The site on this target, a Tat pathway signal sequence domain protein from Martelella, mixes charged side chains with exposed strand backbone and small hydrophobic patches. A binder has to cover the nonpolar surface while offering new partners to the polar groups it takes out of water.

Target sequence: MRQVIAVATAVNLLAGTAFAEVETTAKTVVQAKAVIALELNAAATTEKGCKLTFVVENGLTTPITSLKAEVALFNADGVVDRMTMLDFLDLPVGKRRVRQFELPGAPCESLSGLLLNDVKVCEGGGDQCAALIETRSKASIGFDG

Starting antibody Fv: VH: EVQLQESGAELMKPGASVKISCKATGYTFTNNWIEWIKQRPGHSLEWIGEISRSGGRIYYNEKVKGKVTFTADASSNTAYMQLSSLTSEDSAVYYCARLWGRDGYWGQGTTLTVSS VL: DIELTQSPATLSVTPGDSVSLSCRASQSVSNYLHWYQQKSHESPRLLIKYATQLASGIPSRFSGSGSGTDFTLSINSVETEDFGVYFCQQFEDKPFTFGGGTKLDIK

Here is the predicted structure of the unmutated complex.
């Protein structure tokens, strides 16, 4: 992770000028238990429907080689509109992944929420995988689990 | 509707520790996040950090490193913030809040006064 | 940290005036910006979510506009109950930050 140090104006060749390293420091201190984090990061209406962007992270000590979950979609009236299977693929230990899904038909504005209804596949997460999943939404569409 | 109720006002001496609670009622999500916010007179609101309902994820503002500790008890829907090594700079109103989703919900605030 | 700069710091108006309050972010926050009202000795109250969406129970005289770095809260025909401090808050990136506030005084 160590990056030696180029400063924008300090690209001094062999003039012997030491360049200043711009140290990037964390602006927040993170403390996390071993969970699988699923965040609905964005929802954008497209010509085809609603594109959902998830940011996922495996906080467990073992890799997840396949994660597939059934998600219930709720319309603006709070009624289940449909169910869909989302394939989050593999989640290496400690790695963040972005997964995008295009839901055809209705625009994002027609959805009020998503429910993580069932975990159909969780290879590497053990028998209690569903209980280790923590959901969150940054979008105006809710995401409960 | 969601309601957030904080513990009552505290008068503390420098060097002490205090634990403020925030109990949520009426909410429907199991993994709700609680934000903690500090407001000093004459200063802007400052985000202290956040904790998930289960306590599985915690973020602290770097500016409060070593000052605060968040915990949560999902069975009682209660989040806690402990402030350590109190100084007069810690005198403020502390809010818990839920700043995501449909409507923003704020606790009533807990006034902390640290005086020598 | 993403800095939010609000202007003006104080605004004195007569009931019935229309006003606009500015919030400028030091970098793009897309639409991840909320507006709050805080009256003396009270908790903040959400007015506008995601830059433009009127929060539940908020009168239609309030509106929000903008995206990216420049945001505006507008109050059409200010009422006496509207006095207080207004502030913006971004949640694009952690740490989440608040603007310094605009105090709305009623003449």
């Amino acid at each position: 992770m160590r990056q030696v140090i180029a400063v924008a104006t300090a690209v001094n060749l062999l003039a012997g000028t030491a360049f200043a390293e711009v140290e990037t420091t964390a602006k927040t201190v993170v403390q996390a238990k071993a969970v699988i984090a699923l965040e609905l990061n964005a929802a954008a209406t497209t010509e085809k429907g609603c594109k959902l962007t998830f940011v996922v992270e495996n906080g467990l000590t073992t890799p997840i080689t396949s994660l597939k979950a059934e998600v219930a979609l709720f319309n603006a009236d709070g009624v289940v509109d449909r169910m869909t299977m989302l394939d989050f693929l593999d989640l290496p230990v400690g790695k963040r992944r972005v997964r995008q899904f295009e839901l055809p038909g209705a625009p994002c504005e027609s959805l009020s929420g998503l429910l993580l209804n069932d975990v159909k596949v969780c290879e590497g997460g053990g028998d209690q995988c569903a209980a280790l999943i923590e959901t969150r939404s940054k979008a105006s569409i809710g995401f409960d689990g | 509707e969601v309601q957030l109720q904080e513990s009552g006002a505290e008068l503390m001496k420098p060097g002490a520790s205090v634990k403020i609670s925030c109990k949520a009622t009426g909410y429907t999500f199991t993994n709700n996040w609680i934000e903690w916010i500090k407001q000093r007179p004459g200063h802007s609101l400052e985000w202290i950090g956040e904790i998930s309902r289960s306590g599985g994820r915690i973020y602290y503002n770097e500016k409060v490193k070593g000052k605060v500790t968040f915990t949560a008890d999902a069975s009682s829907n209660t989040a806690y913030m402990q402030l350590s090594s109190l100084t007069s700079e810690d005198s403020a109103v502390y809010y818990c809040a839920r700043l995501w989703g449909r409507d923003g919900y704020w606790g009533q605030g807990t006034t902390l006064t640290v005086s020598s | 940290d993403i800095e939010l700069t609000q202007s003006p710091a104080t605004l004195s108006v007569t009931p019935g005036d229309s006003v606009s309050l500015s919030c400028r972010a030091s970098q793009s926050v897309s639409n991840y910006l909320h507006w709050y009202q805080q009256k003396s000795h009270e908790s903040p109250r959400l007015l506008i979510k995601y830059a433009t969406q009127l929060a539940s129970g908020i009168p239609s005289r309030f509106s929000g506009s903008g995206s990216g770095t420049d945001f505006t809260l507008s109050i059409n025909s200010v009422e006496t109950e509207d006095f207080g401090v207004y502030f913006c808050q971004q949640f694009e990136d952690k740490p989440f930050t608040f603007g310094g506030g605009t105090k709305l005084d009623i003449k």

The structures are models, and computation, not experiment, decides whether a mutation helps, harms or leaves binding alone. Binder residues are marked HC (heavy chain) or LC (light chain), and unmarked residues are the target's. Numbering is sequential along each chain.

## Variant 1: HC F29L

HC Phe29, in CDR-H1, rests against Asp144. What does HC F29L do?

Result: Predicted binding is essentially unchanged, and the starting design remains the incumbent, the best so far. The smaller leucine makes no steady target contact, which suggests that the ring's contact with Asp144 is worth little.

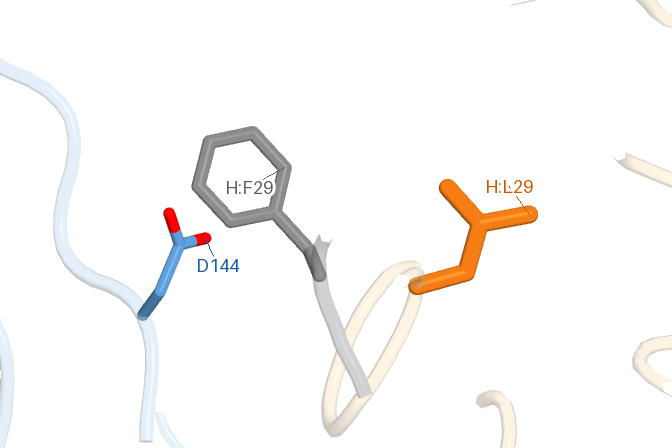
HC F29L near Asp144, with the old side chain gray, the new one orange and the target residue blue. Dashes in these pictures mark polar contacts in a single prediction; only those that persist from model to model count as bonds in the text.

## Variant 2: HC G56R

HC Gly56, in CDR-H2, forms a backbone-to-backbone hydrogen bond with Lys33. What follows when HC G56R adds a long side chain?

Result: The modelled interaction gets stronger, and this variant becomes the incumbent. Arginine keeps the backbone bond and also lies against Lys33 and Val35. It forms no salt bridge, so the added packing is the likelier source of the gain.

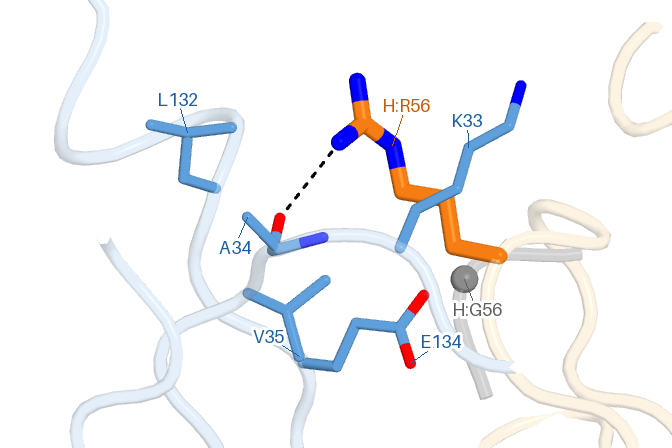
HC G56R with Lys33, Ala34, Val35, Leu132 and Glu134.

## Variant 3: HC F29P

In the new incumbent, HC Phe29 sits against Phe74, Gly113 and Gly142. How does HC F29P fare?

Result: It is inferior by the score and is dropped. Proline makes none of these contacts. The salt bridge from HC Glu35 to Arg136 also goes, as does the contact of HC Trp100 with Ser137. Since leucine is tolerated in the starting design, either proline's rigid backbone disturbs the loop or the ring matters more in its new surroundings.

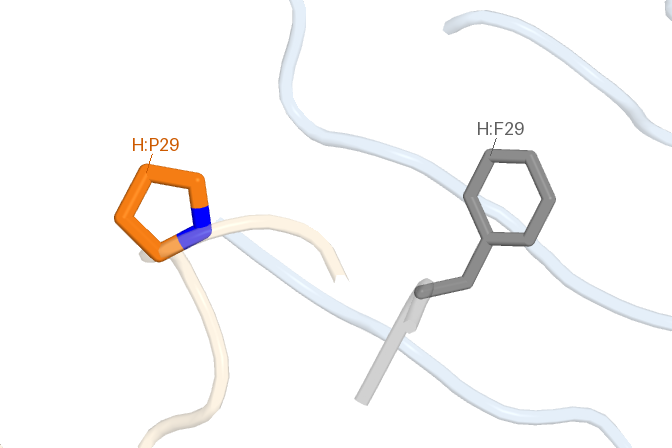
HC F29P, with the old binder laid onto the new pose and no target residue close enough to draw.

## Variant 4: HC I58F/LC Y32T

HC Ile58, in CDR-H2, touches Gln31 and pairs with its backbone. LC Tyr32, in CDR-L1, lies against Lys138 and hydrogen-bonds to the Asn41 backbone. What does HC I58F/LC Y32T do?

Result: Predicted binding is greatly reduced, and the incumbent stays. The complex cannot be modelled reliably. Phenylalanine may crowd the strand pairing, or threonine may fall short of tyrosine's partners, but the two effects cannot be separated.

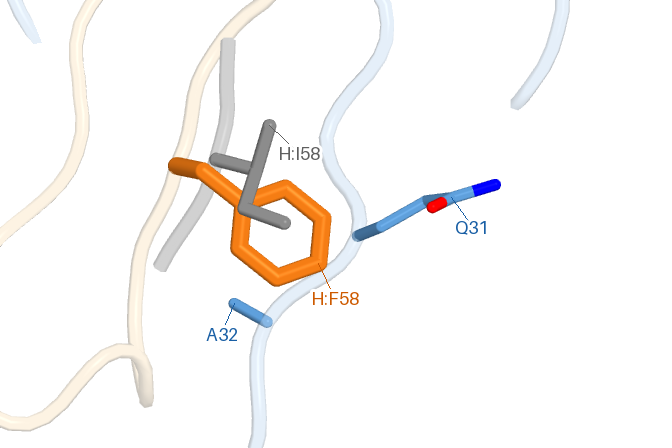
HC I58F with Gln31 and Ala32.

## Variant 5: HC S54A/LC Y32R

HC Ser54, in CDR-H2, hydrogen-bonds to Glu134. What happens when HC S54A/LC Y32R removes that hydroxyl and adds a positive charge to CDR-L1?

Result: The modelled interaction gets weaker, and neither mutation is kept. Alanine loses the bond to Glu134. LC Arg32 preserves the tyrosine's contacts with Asn41 and Lys138, but the salt bridge from LC Glu92 to Lys138 is among the contacts lost elsewhere. A cation beside Lys138 may be unfavorable, though either mutation could be responsible.

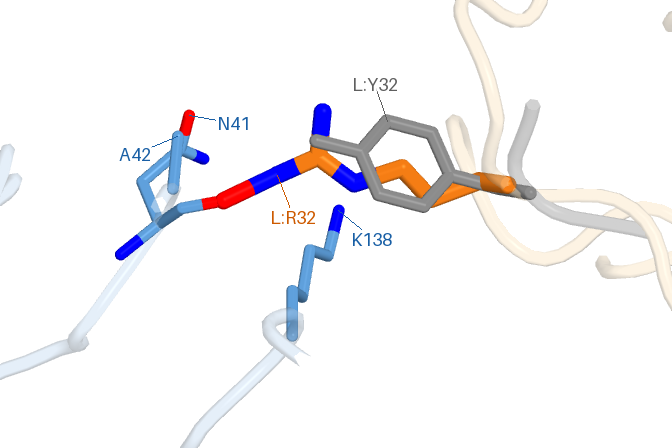
LC Y32R with Asn41, Ala42 and Lys138.

## Variant 6: HC R57Y/LC K94D

HC Arg57, in CDR-H2, lies across Val35 and Glu134, while LC Lys94, in CDR-L3, sits near the like-charged Arg136. How does HC R57Y/LC K94D compare?

Result: It is far inferior by the score and is discarded. Aspartate might be expected to attract Arg136, but no dependable pose emerges. Contacts therefore cannot show whether the charge reversal or the tyrosine does the damage.

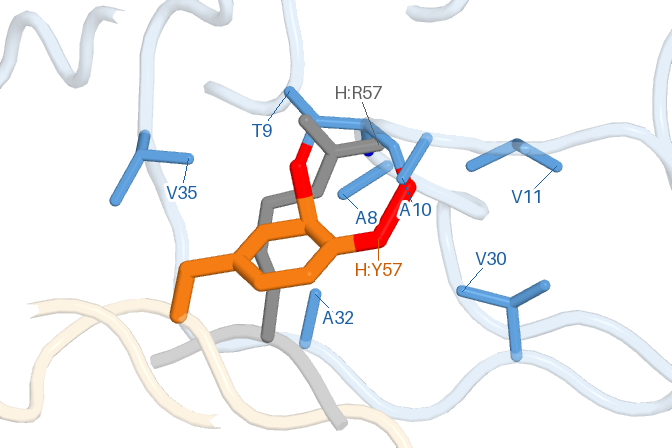
HC R57Y with target residues including Val30, Ala32 and Val35.

## Variant 7: HC N31Y

HC Asn31, in CDR-H1, only grazes Arg136. What does the larger side chain of HC N31Y do?

Result: Predicted binding is about the same, so the incumbent stands. Tyrosine finds no lasting partner. Elsewhere, HC Asn32 gains a hydrogen bond to Thr135 and HC Arg102 meets Gly142, while contacts with Gly113 and Ser137 lapse. These exchanges may roughly cancel.

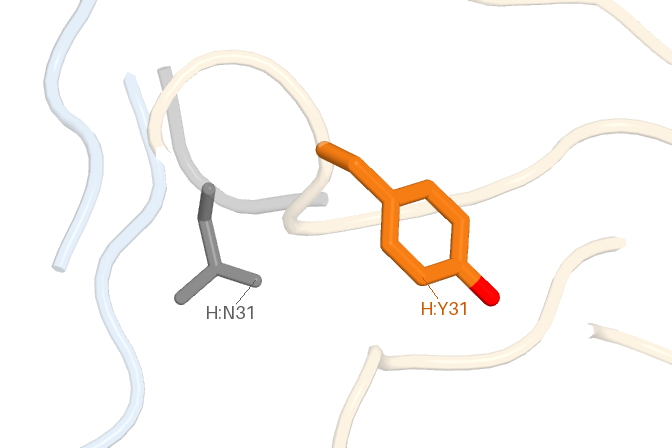
HC N31Y, with the old binder laid onto the new pose and no target residue within drawing range.

## Variant 8: HC S52T/LC F91E

HC Ser52, in CDR-H2, hydrogen-bonds to Glu134, and LC Phe91, in CDR-L3, presses against Lys138. What is the effect of HC S52T/LC F91E?

Result: The modelled interaction gets much weaker, and the pair is rejected. The binder has no trustworthy placement. Glutamate complements lysine's charge but may be a poor substitute for a ring beside its hydrocarbon stem. Threonine's extra methyl could also interfere.

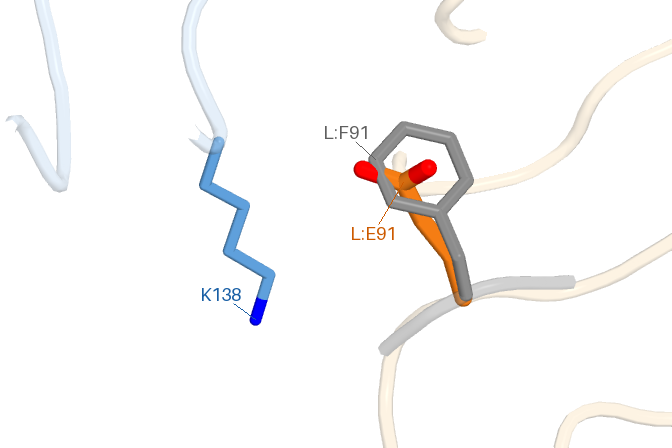
LC F91E beside Lys138, with the variant laid onto the earlier design's pose.

## Variant 9: HC E35S/LC Y32N

HC Glu35, in CDR-H1, forms a salt bridge with Arg136. What happens when HC E35S/LC Y32N puts small polar residues both here and beside Lys138?

Result: Predicted binding is sharply reduced, leaving the incumbent in place. The geometry is too uncertain to assign new contacts. Serine cannot form the salt bridge and asparagine lacks tyrosine's broad face, so either loss could contribute.

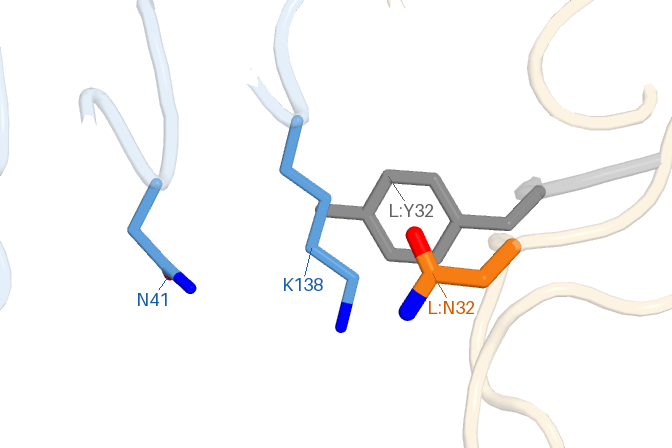
LC Y32N with Asn41 and Lys138.

## Variant 10: HC E50D/G101D

HC Glu50, in CDR-H2, also forms a salt bridge with Arg136, and HC Gly101, in CDR-H3, brushes Ser137, Lys138 and Ala139. How does HC E50D/G101D fare?

Result: By the score it is far inferior, and it is set aside. No reliable pose is available to explain why. HC Asp50 keeps the charge but may lack the reach, while HC Asp101 may crowd the target or strain its loop.

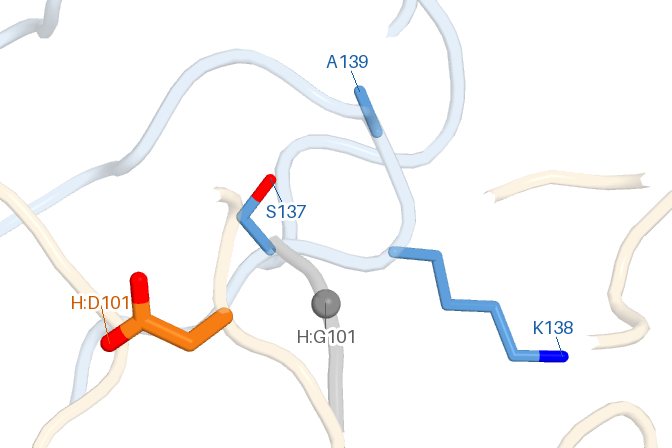
HC G101D with Ser137, Lys138 and Ala139.

## Variant 11: HC S54H/R56L

What does HC S54H/R56L do, placing an imidazole ring and a branched hydrocarbon in CDR-H2?

Result: The modelled interaction gets far weaker, and the incumbent is retained. HC Leu56 reproduces the arginine's contacts with Lys33 and Val35, whereas HC His54 loses the bond to Glu134. HC Phe29 also leaves Phe74 and Gly113, and HC Glu35 loses its salt bridge. The local contacts point toward histidine, but neither mutation is tested alone.

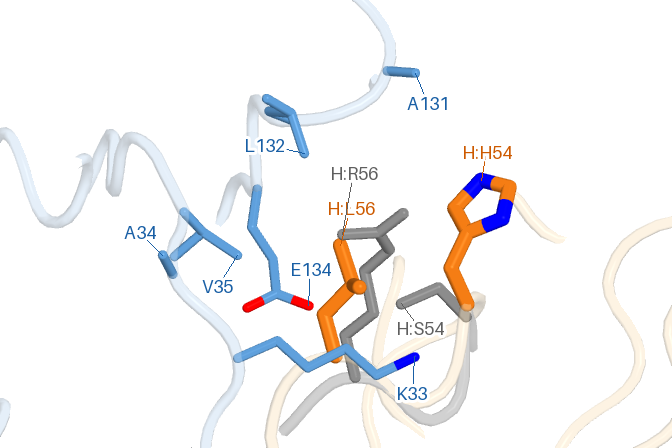
HC S54H/R56L with target residues including Lys33, Val35 and Glu134.

## Variant 12: HC W33Q/E50Q

HC Trp33, in CDR-H1, lies against Arg136, the partner of HC Glu50. What follows from HC W33Q/E50Q?

Result: Predicted binding is greatly reduced, and the variant is dropped. No credible complex is obtained. An aromatic face and a carboxylate both suit arginine, so replacing them with neutral amides plausibly leaves Arg136 poorly accommodated.

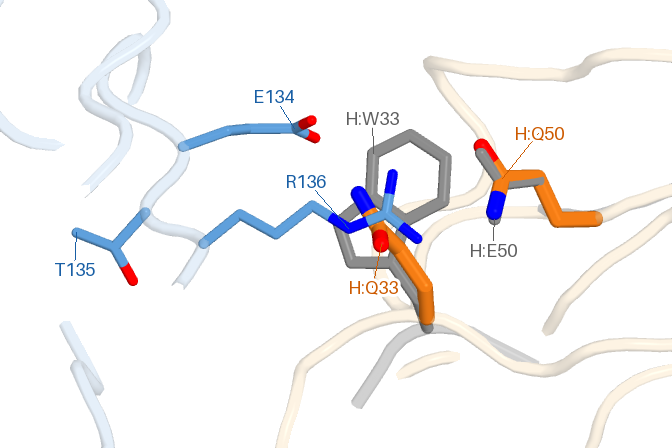
HC W33Q/E50Q laid onto the earlier design's pose, with Glu134, Thr135 and Arg136.

## Variant 13: HC W33Q/S52R

What if HC Glu50 stays, and HC W33Q/S52R instead combines the tryptophan mutation with an arginine near Glu134?

Result: This variant is far inferior by the score and is not kept. Its pose is too uncertain to establish any new salt bridge. Both variants lacking HC Trp33 do badly, which suggests that the ring matters, but each carries another mutation, and arginine may simply be too large here.

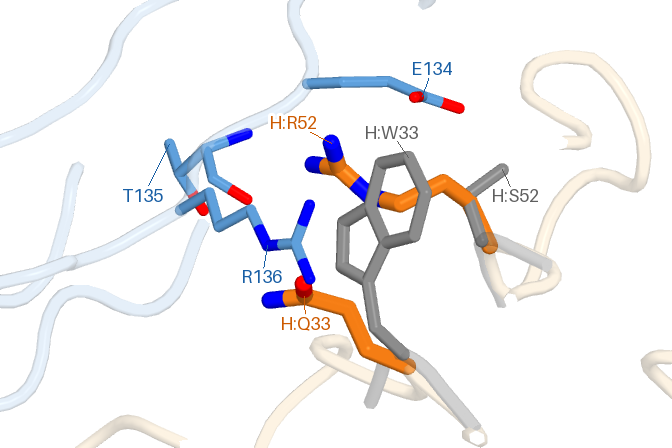
HC W33Q/S52R laid onto the earlier design's pose, with Glu134, Thr135 and Arg136.

## Variant 14: HC W100G/R102D

In CDR-H3, HC Trp100 covers Arg136, Ser137 and Lys138, while HC Arg102 touches Ser140 and hydrogen-bonds to the Ser112 backbone. What does HC W100G/R102D do?

Result: Predicted binding is improved, and both mutations pass into the new incumbent. HC Gly100 only skims Ser137 and Lys138, and HC Asp102 keeps just the Ser140 contact, but the binder shifts. HC Phe29 now reaches Ser112, HC Asn32 hydrogen-bonds to Thr135, and HC Trp33 meets Glu134. The HC Glu35 salt bridge is lost, along with the bonds from HC Ser52 and HC Ser54 to Glu134.

Removing bulk may let the binder settle differently, and the charge reversal may suit a stretch bearing Arg136 and Lys138. The credit belongs to the pair.

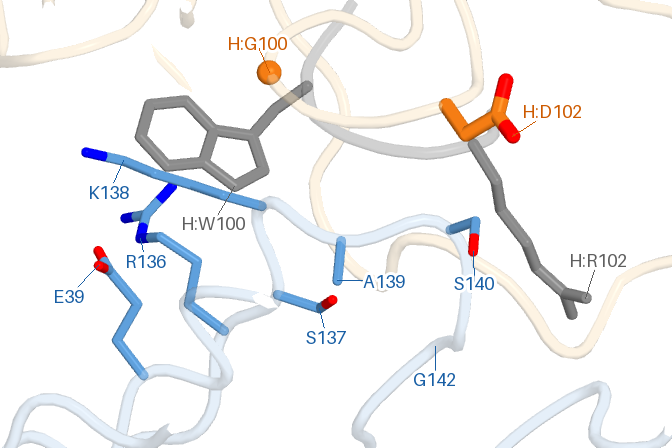
HC W100G/R102D with target residues including Arg136, Ser137, Lys138 and Ser140.

## Variant 15: HC S54L/LC K94H

HC Ser54 now has no steady target partner, and LC Lys94 remains near Arg136. How does HC S54L/LC K94H compare?

Result: The modelled interaction gets much weaker, so the incumbent stays. Leucine finds no partner either, while histidine rests on Thr28. The pose moves, adding contacts with Val29 and Ala139 but separating HC Phe29 from Ser112. These changes do not readily explain so large a loss.

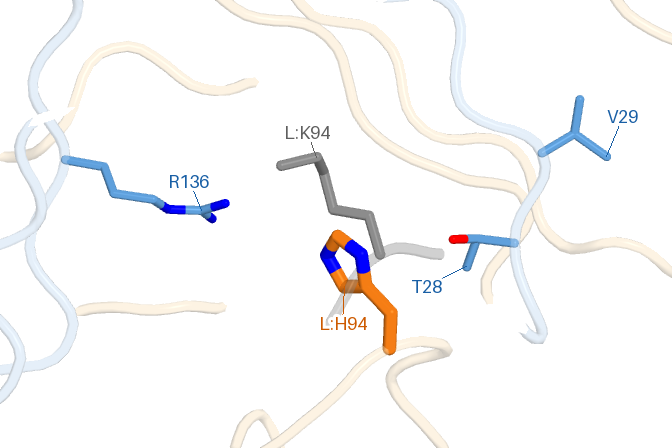
LC K94H with Thr28, Val29 and Arg136.

## Variant 16: LC K94H

What does LC K94H do alone?

Result: It is far inferior by the score and is rejected, so this mutation could account for the previous loss by itself. The like-charge pairing with Arg136 is gone, and histidine scarcely reaches Lys27. As the pose shifts, LC Tyr50 gains contacts with Ala139, but HC Asn32 parts from Thr135, HC Trp33 from Glu134, and HC Arg53 from its salt-bridge partner Asp144. Despite the apparent repulsion, lysine may favor an orientation that serves the heavy chain.

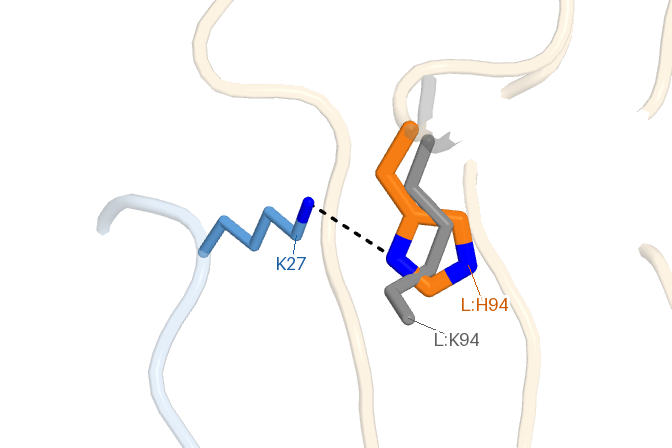
LC K94H near Lys27, with the old binder laid onto the new pose.

## Variant 17: LC F91M

LC Phe91 now both lies against Lys138 and hydrogen-bonds to it through its own backbone. What is the effect of LC F91M?

Result: Predicted binding is greatly reduced, and the incumbent holds. Methionine makes only glancing contact with Lys138, and the binder moves. The older polar contacts of HC Glu35, HC Ser52 and HC Ser54 return, while HC Phe29 leaves Ser112, HC Asn32 leaves Asp144 and HC Trp33 leaves Glu134. Hydrophobicity alone seems insufficient here, and the flat, rigid ring probably matters.

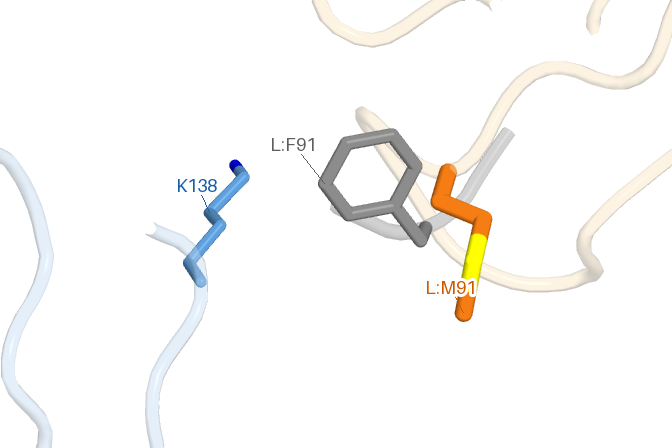
LC F91M beside Lys138.

## What the target wants

The best design is variant 14, which carries HC G56R/W100G/R102D. Its predicted binding is greatly improved over the start, although confidence in the modelled interface is only moderate.

Final design: VH: EVQLQESGAELMKPGASVKISCKATGYTFTNNWIEWIKQRPGHSLEWIGEISRSGRRIYYNEKVKGKVTFTADASSNTAYMQLSSLTSEDSAVYYCARLGGDDGYWGQGTTLTVSS VL: DIELTQSPATLSVTPGDSVSLSCRASQSVSNYLHWYQQKSHESPRLLIKYATQLASGIPSRFSGSGSGTDFTLSINSVETEDFGVYFCQQFEDKPFTFGGGTKLDIK

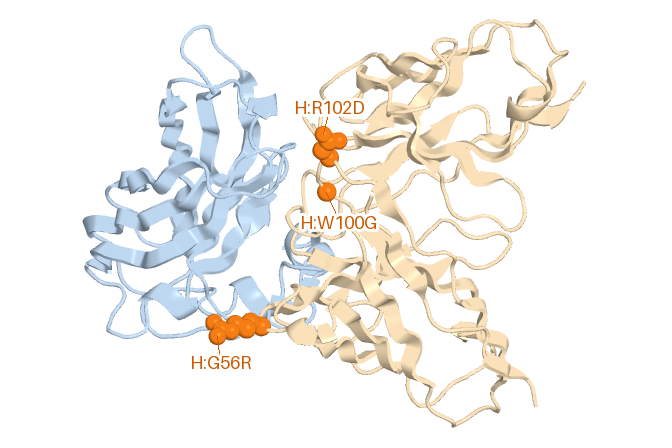
The final complex, with the target pale blue, the binder pale orange and side chains that differ from the start as orange spheres.

The predictions favor aromatic rings and an acid around each of two target cations. Arg136 takes HC Trp33 and HC Glu50. Lys138 takes LC Tyr32, LC Tyr50, LC Phe91 and LC Glu92. Of these, only LC Phe91 is supported by a single mutation, and the others by contacts or paired mutations.

Around this core, HC Phe29 covers the patch at Phe74 and Leu114, HC Asn32 hydrogen-bonds to Thr135 and Asp144, and HC Arg53 pairs with Asp144. HC Arg57 and HC Tyr59 lie against Glu134, while HC Tyr60 and HC Glu62 bond backbone to backbone with Val30 and Thr28.

The predictions also favor lysine over histidine at LC 94, glycine at HC 100 together with aspartate at HC 102, and arginine over glycine at HC 56, although that arginine is not among the final pose's main contacts. They argue against proline at HC 29, methionine at LC 91, and the tested pairs that replace HC Trp33, HC Glu50 or LC Tyr32. They also counsel against judging a mutation by one contact, since a design can lose a salt bridge and improve, or shed an apparent repulsion and decline.